# Designing a nanobody against a Zobellviridae coil containing protein

The site on this coil containing protein, from an unclassified Zobellviridae virus, poses a problem of mixed chemistry. Its strands and loops set leucines and tyrosines among glutamates and arginines, so a binder has to cover nonpolar surface without leaving charged groups buried and unpaired. The binder here is a 124-residue nanobody (VHH).

Target sequence, possibly one domain of the protein: MSTVYILNRTRLIGENLEMHTRSTQAVCTELDIAHREMMERVADEIGRLARKGAREIYTTPLASNGNGIVIHYDDDEGVPMECYYQISTRELISE

Starting nanobody: QVQLQESGGGLVQTGGSLRLSCKASGRTSGILKMAWSRQAPGKQREFVASILWSGGSTYYSGSVKGRFTVSRDNAKETVYLQMNDLKPEDSAVYYCAALVYLISGGDFRLETYWGRGTQVTVSS

In silico complex, binder last:
Amino acid sequence: MSTVYILNRTRLIGENLEMHTRSTQAVCTELDIAHREMMERVADEIGRLARKGAREIYTTPLASNGNGIVIHYDDDEGVPMECYYQISTRELISE
Amino acid sequence: QVQLQESGGGLVQTGGSLRLSCKASGRTSGILKMAWSRQAPGKQREFVASILWSGGSTYYSGSVKGRFTVSRDNAKETVYLQMNDLKPEDSAVYYCAALVYLISGGDFRLETYWGRGTQVTVSS
Repeated sequence: MSTVYILNRTRLIGENLEMHTRSTQAVCTELDIAHREMMERVADEIGRLARKGAREIYTTPLASNGNGIVIHYDDDEGVPMECYYQISTRELISE
Repeated sequence: QVQLQESGGGLVQTGGSLRLSCKASGRTSGILKMAWSRQAPGKQREFVASILWSGGSTYYSGSVKGRFTVSRDNAKETVYLQMNDLKPEDSAVYYCAALVYLISGGDFRLETYWGRGTQVTVSS
């Protein structure tokens, strides 16, 4: 059995807490690789948000285990938004 | 699962005050953010206020800013909405919502839970 690490991103849509999109960003064989991928994708997302007019961009940890980051920002109309990155695990079954 | 129970609604005259409470119970360890929304008859549900569970940053819709205050008591797993200078247009059912992270089957995901609502009626 092998453990794989899955980096996911969830973006909230507007002020409605029910609406969000989730996508897989990477599948990694090592946790330290997943952390590096997370940091790179977070940096890229911050750049994208800034180019789209977002302001007051900062990050906080998601959960205490180091496997997640929340990007907080105000959009170009001043609405507070969040984007979530998190690493989950799966067991890879192989023969 | 997270259950949310609102309380504190009622009838109040224009210019009056009410304080709503929302108690969270169940699997509450993953609460990230809580919010208040409201719905008047014949209207769509609208955002009122929100508070981040960590750090306590707040945000208000323009229609209530300066009159309403959201706050939290993490030890009691409760969020409050203090409503001052109430107007007839504030009459609505007020709903509490919680954004919660969950781990299920090795997956991390976000879920939103809603309360049943509490009626606020502001008479002229």

Residues are numbered sequentially along each chain, with no antibody numbering scheme. All structures and effects on binding are computed predictions, not measurements.

In the starting model, the binder's CDR1 places Leu32 against target Leu62 and Tyr84, and Lys33 in a salt bridge with target Glu82. CDR3 reaches target Arg22 and Arg90, while framework residues meet the target loop from Glu15 to Glu18. Each design makes one change to the template, the best sequence so far, and is compared with it.

## Design 1: Ile31Leu

With Ile31Leu, the binder is predicted to grip the target about as well as before. Neither side chain makes steady target contact from this CDR1 position, which probably explains the tolerance. Elsewhere, binder Tyr59 gains contact with target Glu15, and binder Leu110 loses its backbone hydrogen bond to target His20. The starting sequence remains the template.

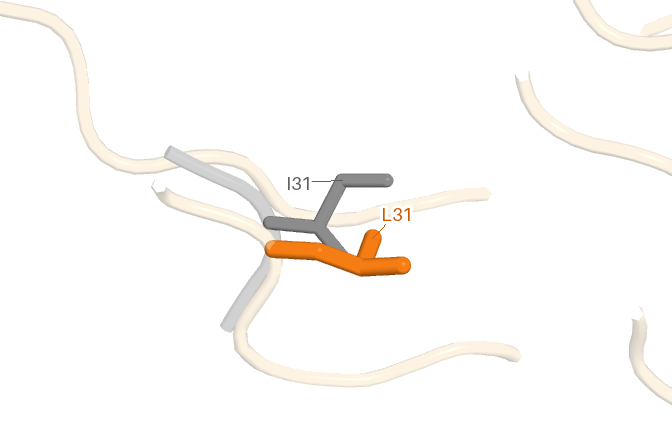
Ile31Leu, with the old side chain gray and the new one orange; target residues, blue in these close-ups, are too distant to appear here. The close-ups each come from a single predicted structure, whose polar contacts are dashed; the discussion ignores those that don't recur across predictions.

## Design 2: Leu52Phe

Leu52Phe pushes predicted binding sharply downward. In CDR2, Leu52 only grazes target Tyr58, His72 and Glu82, and the phenylalanine variant has no reliable bound structure. Light contact need not mean spare room, and a rigid ring may be too bulky here. Leu52 stays.

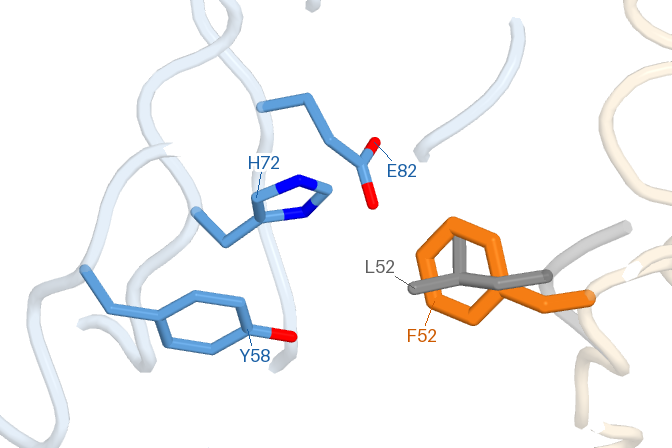
Leu52Phe beside target Tyr58, His72 and Glu82.

## Design 3: Phe108Leu

Once Phe108Leu is made, the modeled interaction is undermined. The CDR3 phenylalanine rests against target Leu62 and Gln86, and its backbone hydrogen-bonds to target Arg22. Leucine keeps the nonpolar character in a branched shape, but the complex cannot be modeled with confidence, so no contacts explain the drop. The change is discarded.

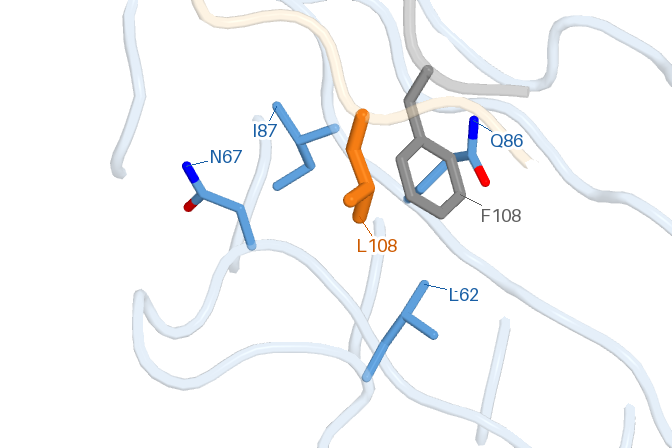
Phe108Leu with target Leu62, Asn67, Gln86 and Ile87.

## Design 4: Lys33Val

The change modeled here is Lys33Val, and it appears to impair binding severely. Lys33 lies against target Leu17 and pairs its charge with target Glu82. Valine has neither the reach nor the charge for that dual role, a likely reason that no dependable binding geometry emerges. The template keeps lysine.

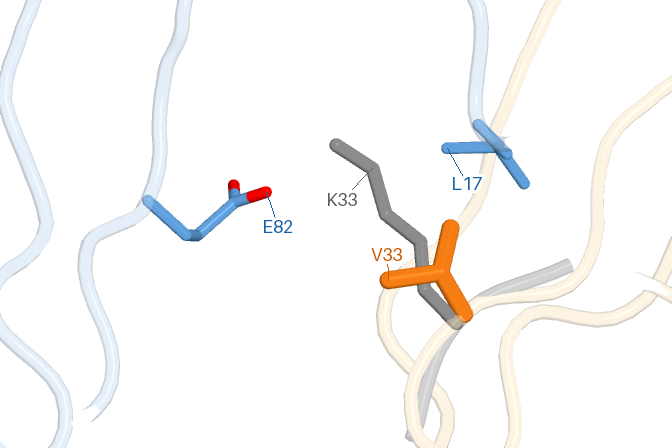
Lys33Val laid onto the template's pose, with target Leu17 and Glu82.

## Design 5: Gly105Asp

With Gly105Asp, the predicted grip is about the same. This CDR3 glycine brushes target Arg90, whereas the aspartate brushes target Thr89. Although an arginine is nearby, no salt bridge forms, so the added charge seems to go unused. The template is unchanged.

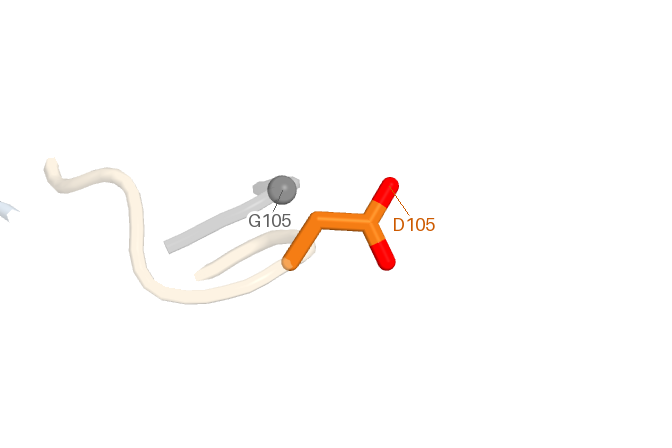
Gly105Asp with the old binder laid onto the new pose and no target residue near enough to draw.

## Design 6: Phe108Thr

Phe108Thr moves predicted binding essentially nowhere. Threonine gives up the ring's packing on target Leu62 and Gln86, making only light contact with target Arg22, Gln86, Ile87 and Ser88. Binder Gly106 gains a backbone hydrogen bond to target Thr89, while the salt bridge from binder Asp107 to target Arg22 and the bond from binder Leu110 to target His20 disappear.

The ring is apparently dispensable, and a small polar residue fares better here than leucine. With no net gain, the template keeps Phe108.

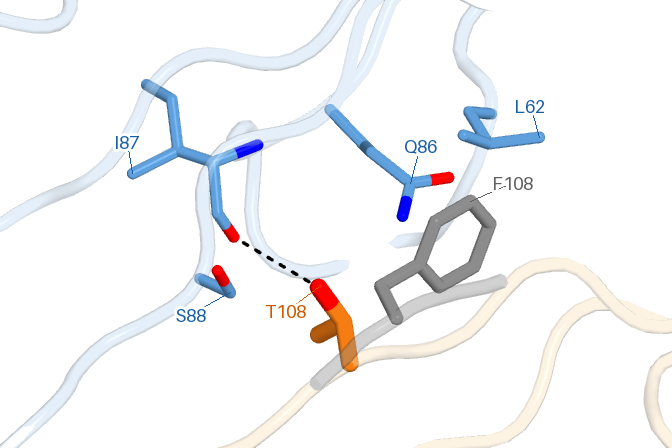
Phe108Thr with target Leu62, Gln86, Ile87 and Ser88.

## Design 7: Gly55Asp

Once Gly55Asp is made, the computed interaction is strengthened. The CDR2 glycine has no steady target contact, and the aspartate just reaches target Tyr58. In CDR3, Phe108 gains a backbone hydrogen bond to target Ser88, and Leu110 loses its bond to target His20.

So light a touch does not explain the gain, though replacing a flexible glycine may help settle the loop. This design becomes the template.

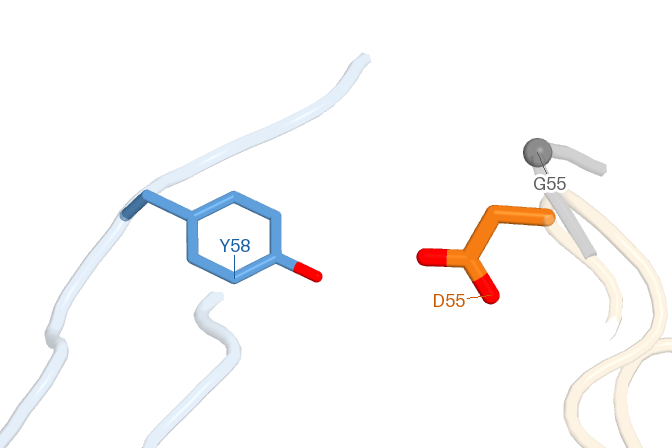
Gly55Asp near target Tyr58.

## Design 8: Leu52Arg

Modeling Leu52Arg suggests that it impairs binding. Where leucine barely meets the target, arginine packs against target His72 and Glu82, forms a salt bridge with Glu82, and hydrogen-bonds to the backbone of target Tyr73 and Met81. Binder Asp55 also bonds to target Tyr58.

However, binder Lys33 loses its packing on Glu82, binder Phe108 its backbone bond to target Arg22, and binder Thr112 its packing on target Glu18. The long arginine may crowd Lys33 at their shared glutamate, and its new contacts bring no net benefit. The change is dropped.

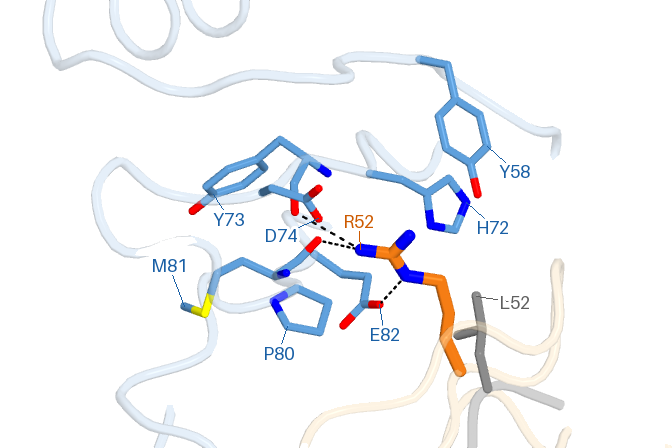
Leu52Arg among target residues including Tyr58, His72, Tyr73, Met81 and Glu82.

## Design 9: Tyr101Arg

With Tyr101Arg, the binder is expected to grip the target far worse. Tyr101, in CDR3, covers target Leu62, and the arginine variant cannot be placed with confidence. Trading an aromatic face for a charged group probably suits this nonpolar spot poorly. Tyr101 is retained.

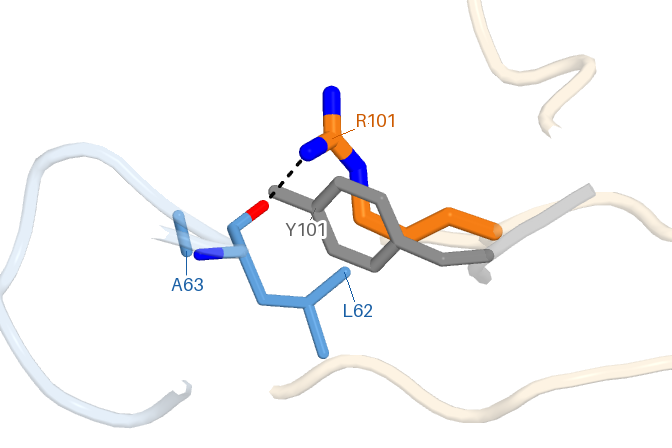
Tyr101Arg beside target Leu62 and Ala63.

## Design 10: Leu110Tyr

Leu110Tyr drives predicted binding steeply downward. This CDR3 leucine nestles against target Thr10 and Tyr84, whereas tyrosine yields no trustworthy complex. The longer ring and its hydroxyl plausibly overfill a space that leucine fits. The template keeps Leu110.

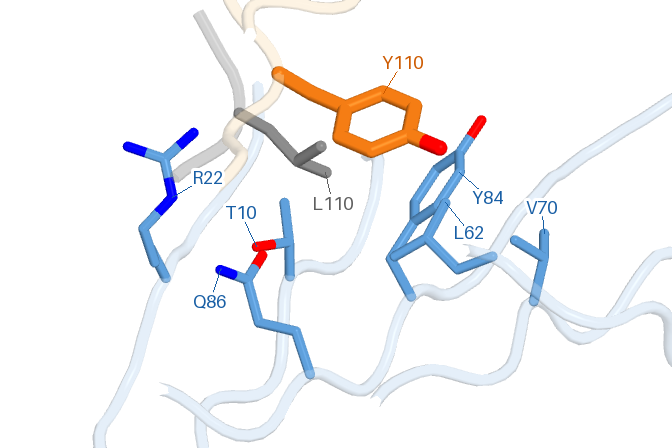
Leu110Tyr among target residues including Thr10, Arg22, Tyr84 and Gln86.

## Design 11: Phe108Ser

Once Phe108Ser is made, the predicted interaction is strengthened. In the current template, Phe108 packs on target Leu62 and Gln86, with backbone hydrogen bonds to target Arg22, Gln86 and Ser88. Serine keeps the bond to Gln86, gives up the rest, and bonds through its hydroxyl to the backbone of target Ile87.

Elsewhere, binder Ser37 and Phe47 gain hydrogen bonds to target Asn16, and binder Leu52 settles against target His72. Binder Gly106 loses its backbone bond to target Thr89, and binder Thr112 and Trp114 leave target Glu18.

A small hydroxyl-bearing residue seems able to approach the target's backbone in a way that leucine cannot exploit. Threonine, tried on the earlier template, is only neutral, perhaps because its methyl hinders that approach. This design becomes the template, carrying Gly55Asp + Phe108Ser.

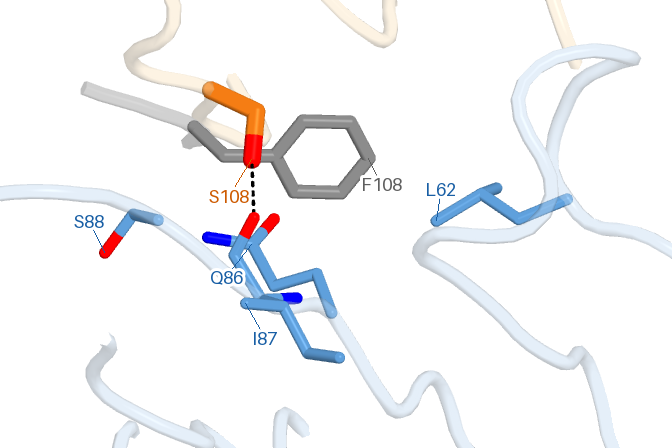
Phe108Ser with target Leu62, Gln86, Ile87 and Ser88.

## Design 12: Lys33Phe

The model in this case carries Lys33Phe, which appears to impair binding greatly. Lysine's contact with target Leu17 and salt bridge with target Glu82 give way to a complex too uncertain to interpret. Both a small and a large nonpolar replacement fare badly, which points to the missing charge more than to size. Lys33 stays.

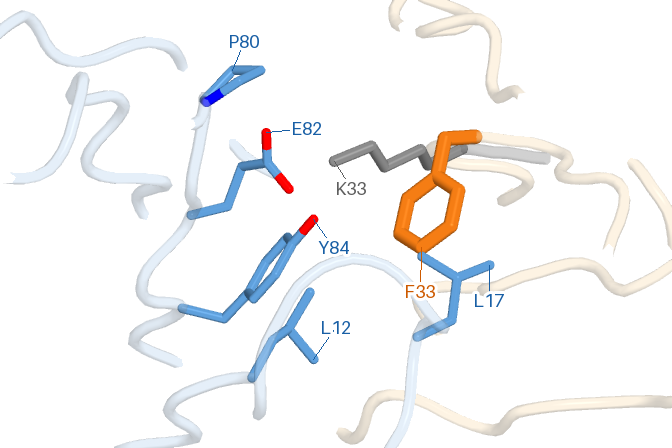
Lys33Phe laid onto the template's pose, with target residues including Leu17, Glu82 and Tyr84.

## Design 13: Asp107Pro

With Asp107Pro, the modeled grip is weaker. In CDR3, Asp107 forms a salt bridge with target Arg90 and a hydrogen bond to the backbone of target Thr89. Proline merely packs on Arg90, and neighboring binder Gly106 loses its backbone bond to Thr89.

New packing by binder Leu99, Tyr101 and Trp114, on target Leu17, Gln86 and Glu18 respectively, does not compensate. Proline may constrain the loop while offering too little in place of the polar contacts. The change is set aside.

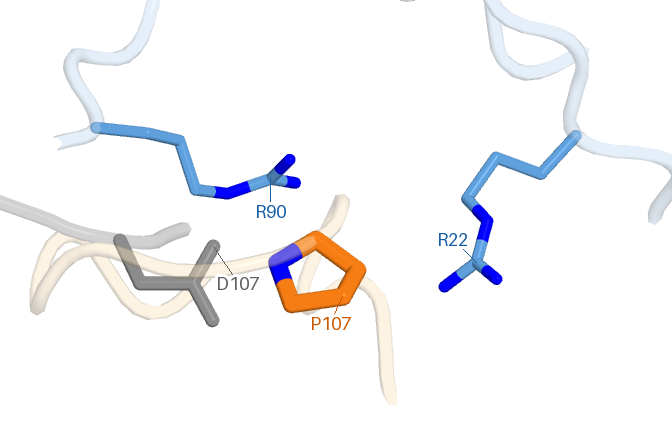
Asp107Pro with target Arg22 and Arg90, the old binder laid onto the new pose.

## Design 14: Leu32Phe

Leu32Phe sends predicted binding far downward. Leucine sits against target Leu62 and Tyr84, but phenylalanine meets target Leu12 and Glu82 instead, and the binder shifts position. Binder Lys33 loses its packing on target Leu17 and Glu82, and binder Ser37 its bond to target Asn16.

New contacts from binder Leu99 to target Leu17, and from binder Thr112 and Trp114 to target Glu18, do not offset this. The ring seems too large for the leucine's place, and the template keeps Leu32.

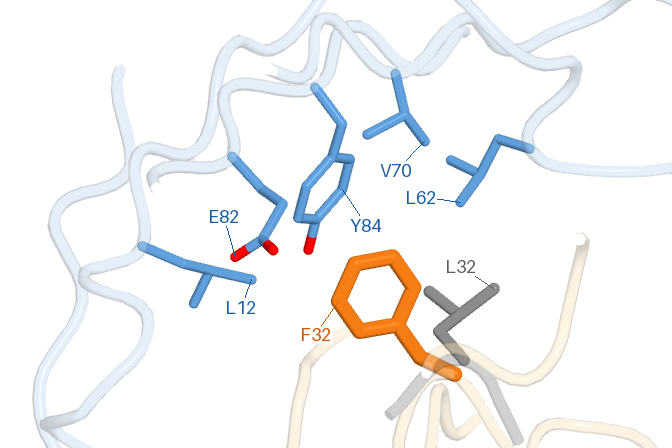
Leu32Phe among target residues including Leu12, Leu62, Glu82 and Tyr84.

## Design 15: Asp107Tyr

Once Asp107Tyr is made, the computed interaction is stronger. Tyrosine packs on target Arg90, giving up aspartate's salt bridge with it and the bond to target Thr89. On either side, binder Gly106 gains a backbone-to-backbone hydrogen bond with Thr89, and binder Ser108 a backbone bond to target Ser88. Binder Trp114 regains target Glu18, while binder Phe47 loses its bond to target Asn16.

An aromatic face can associate favorably with arginine's flat, charged end. That may explain why tyrosine more than replaces the salt bridge when proline does not. This design becomes the template, carrying Gly55Asp + Asp107Tyr + Phe108Ser.

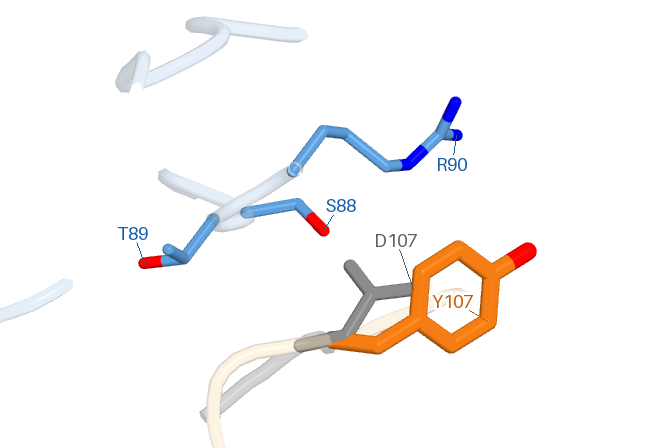
Asp107Tyr with target Ser88, Thr89 and Arg90.

## Design 16: Tyr107Leu

Tyr107Leu, when modeled, appears to impair binding. Leucine still packs on target Arg90, and binder Tyr101 and Ser108 even gain contacts with target Gln86, so the contacts alone do not account for the decline. Together with proline, the result suggests that Arg90 prefers an aromatic partner to an aliphatic one. Tyr107 stays.

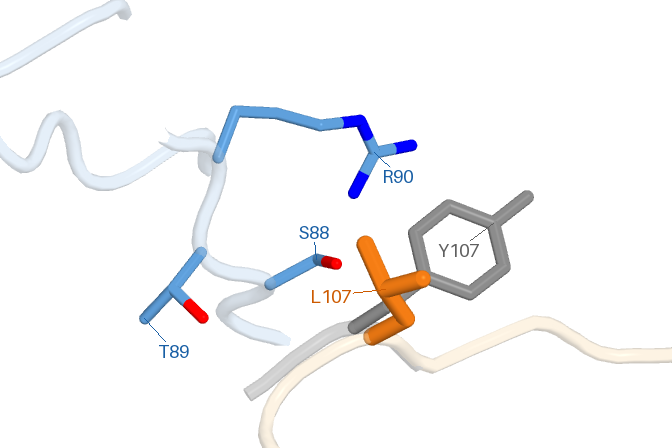
Tyr107Leu with target Ser88, Thr89 and Arg90.

## Design 17: Leu52Arg

With Leu52Arg on the current template, the binder is again predicted to grip worse. Leu52 now packs on target His72 and Glu82. Arginine keeps the His72 contact, adds hydrogen bonds to target Tyr58 and His72, and forms a salt bridge with Glu82.

Nothing is lost elsewhere this time, so disturbed neighboring contacts cannot be the whole explanation. As with phenylalanine, a side chain larger than leucine may fit poorly, and burying a charge could add to the cost. The template is unchanged.

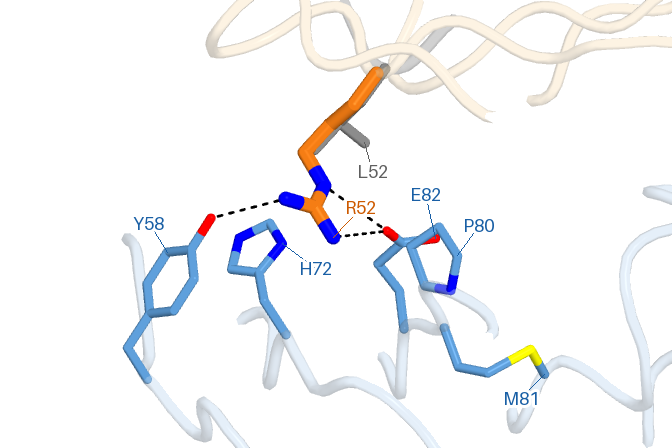
Leu52Arg with target residues including Tyr58, His72 and Glu82.

## Design 18: Ser54Asp

Ser54Asp pushes expected binding sharply downward. This CDR2 serine only skims target His72, and the aspartate variant has no convincing bound arrangement. So slight a contact does not explain the loss, although an unpaired charge or a disturbed loop could. Ser54 is retained.

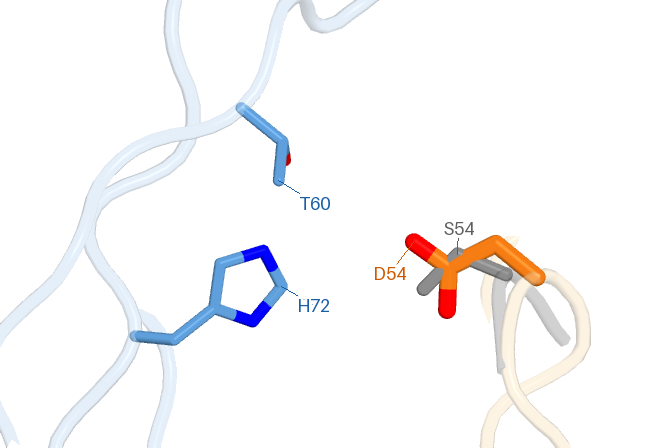
Ser54Asp laid onto the template's pose, with target Thr60 and His72.

## The final design and what the target wants

The best sequence is design 15, carrying Gly55Asp + Asp107Tyr + Phe108Ser. It is predicted to bind far better than the start, with a confidently modeled interface.

Final nanobody: QVQLQESGGGLVQTGGSLRLSCKASGRTSGILKMAWSRQAPGKQREFVASILWSDGSTYYSGSVKGRFTVSRDNAKETVYLQMNDLKPEDSAVYYCAALVYLISGGYSRLETYWGRGTQVTVSS

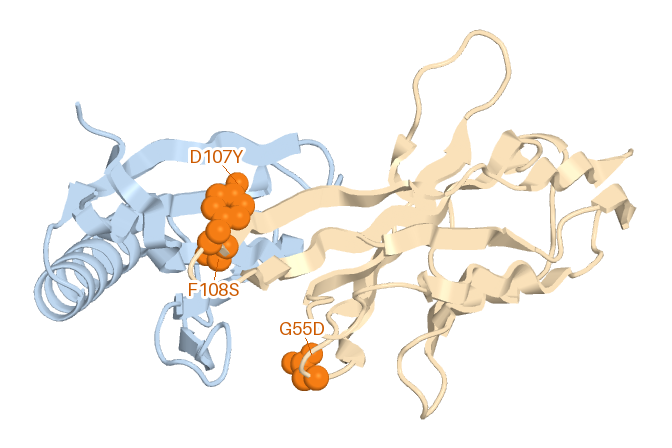
The final complex, with the target pale blue, the binder pale orange and the side chains that differ from the start as orange spheres.

The predictions favor a closely fitted nonpolar center. Binder Leu32, Leu99 and Leu110 gather around target Tyr84, while Leu32 and Tyr101 cover target Leu62. Beside this center, binder position 33 wants the reach and positive charge of lysine, which spans target Leu17 and pairs with target Glu82. Leucine is the preferred residue of those tried at binder position 52, against target His72 and Glu82.

Along the target strand from Gln86 to Arg90, the models favor hydrogen bonds involving the backbone, a small hydroxyl-bearing residue at binder position 108, and an aromatic ring at 107 against Arg90. Aspartate is favored over glycine at binder position 55, for unclear reasons. Binder Ala35, Phe47, Thr112 and Trp114 contact the target's Glu15 to Glu18 loop, though their preferences are untested, and binder positions 31 and 105 tolerate the changes tried.

The predictions argue against rings in place of binder Leu32, Leu52 or Leu110, nonpolar replacements for Lys33, arginine at 52 or 101, aspartate at 54, proline at 107, and leucine at 107 or 108. On this surface they favor side chains that fit the available space over those that simply add bulk or another salt bridge.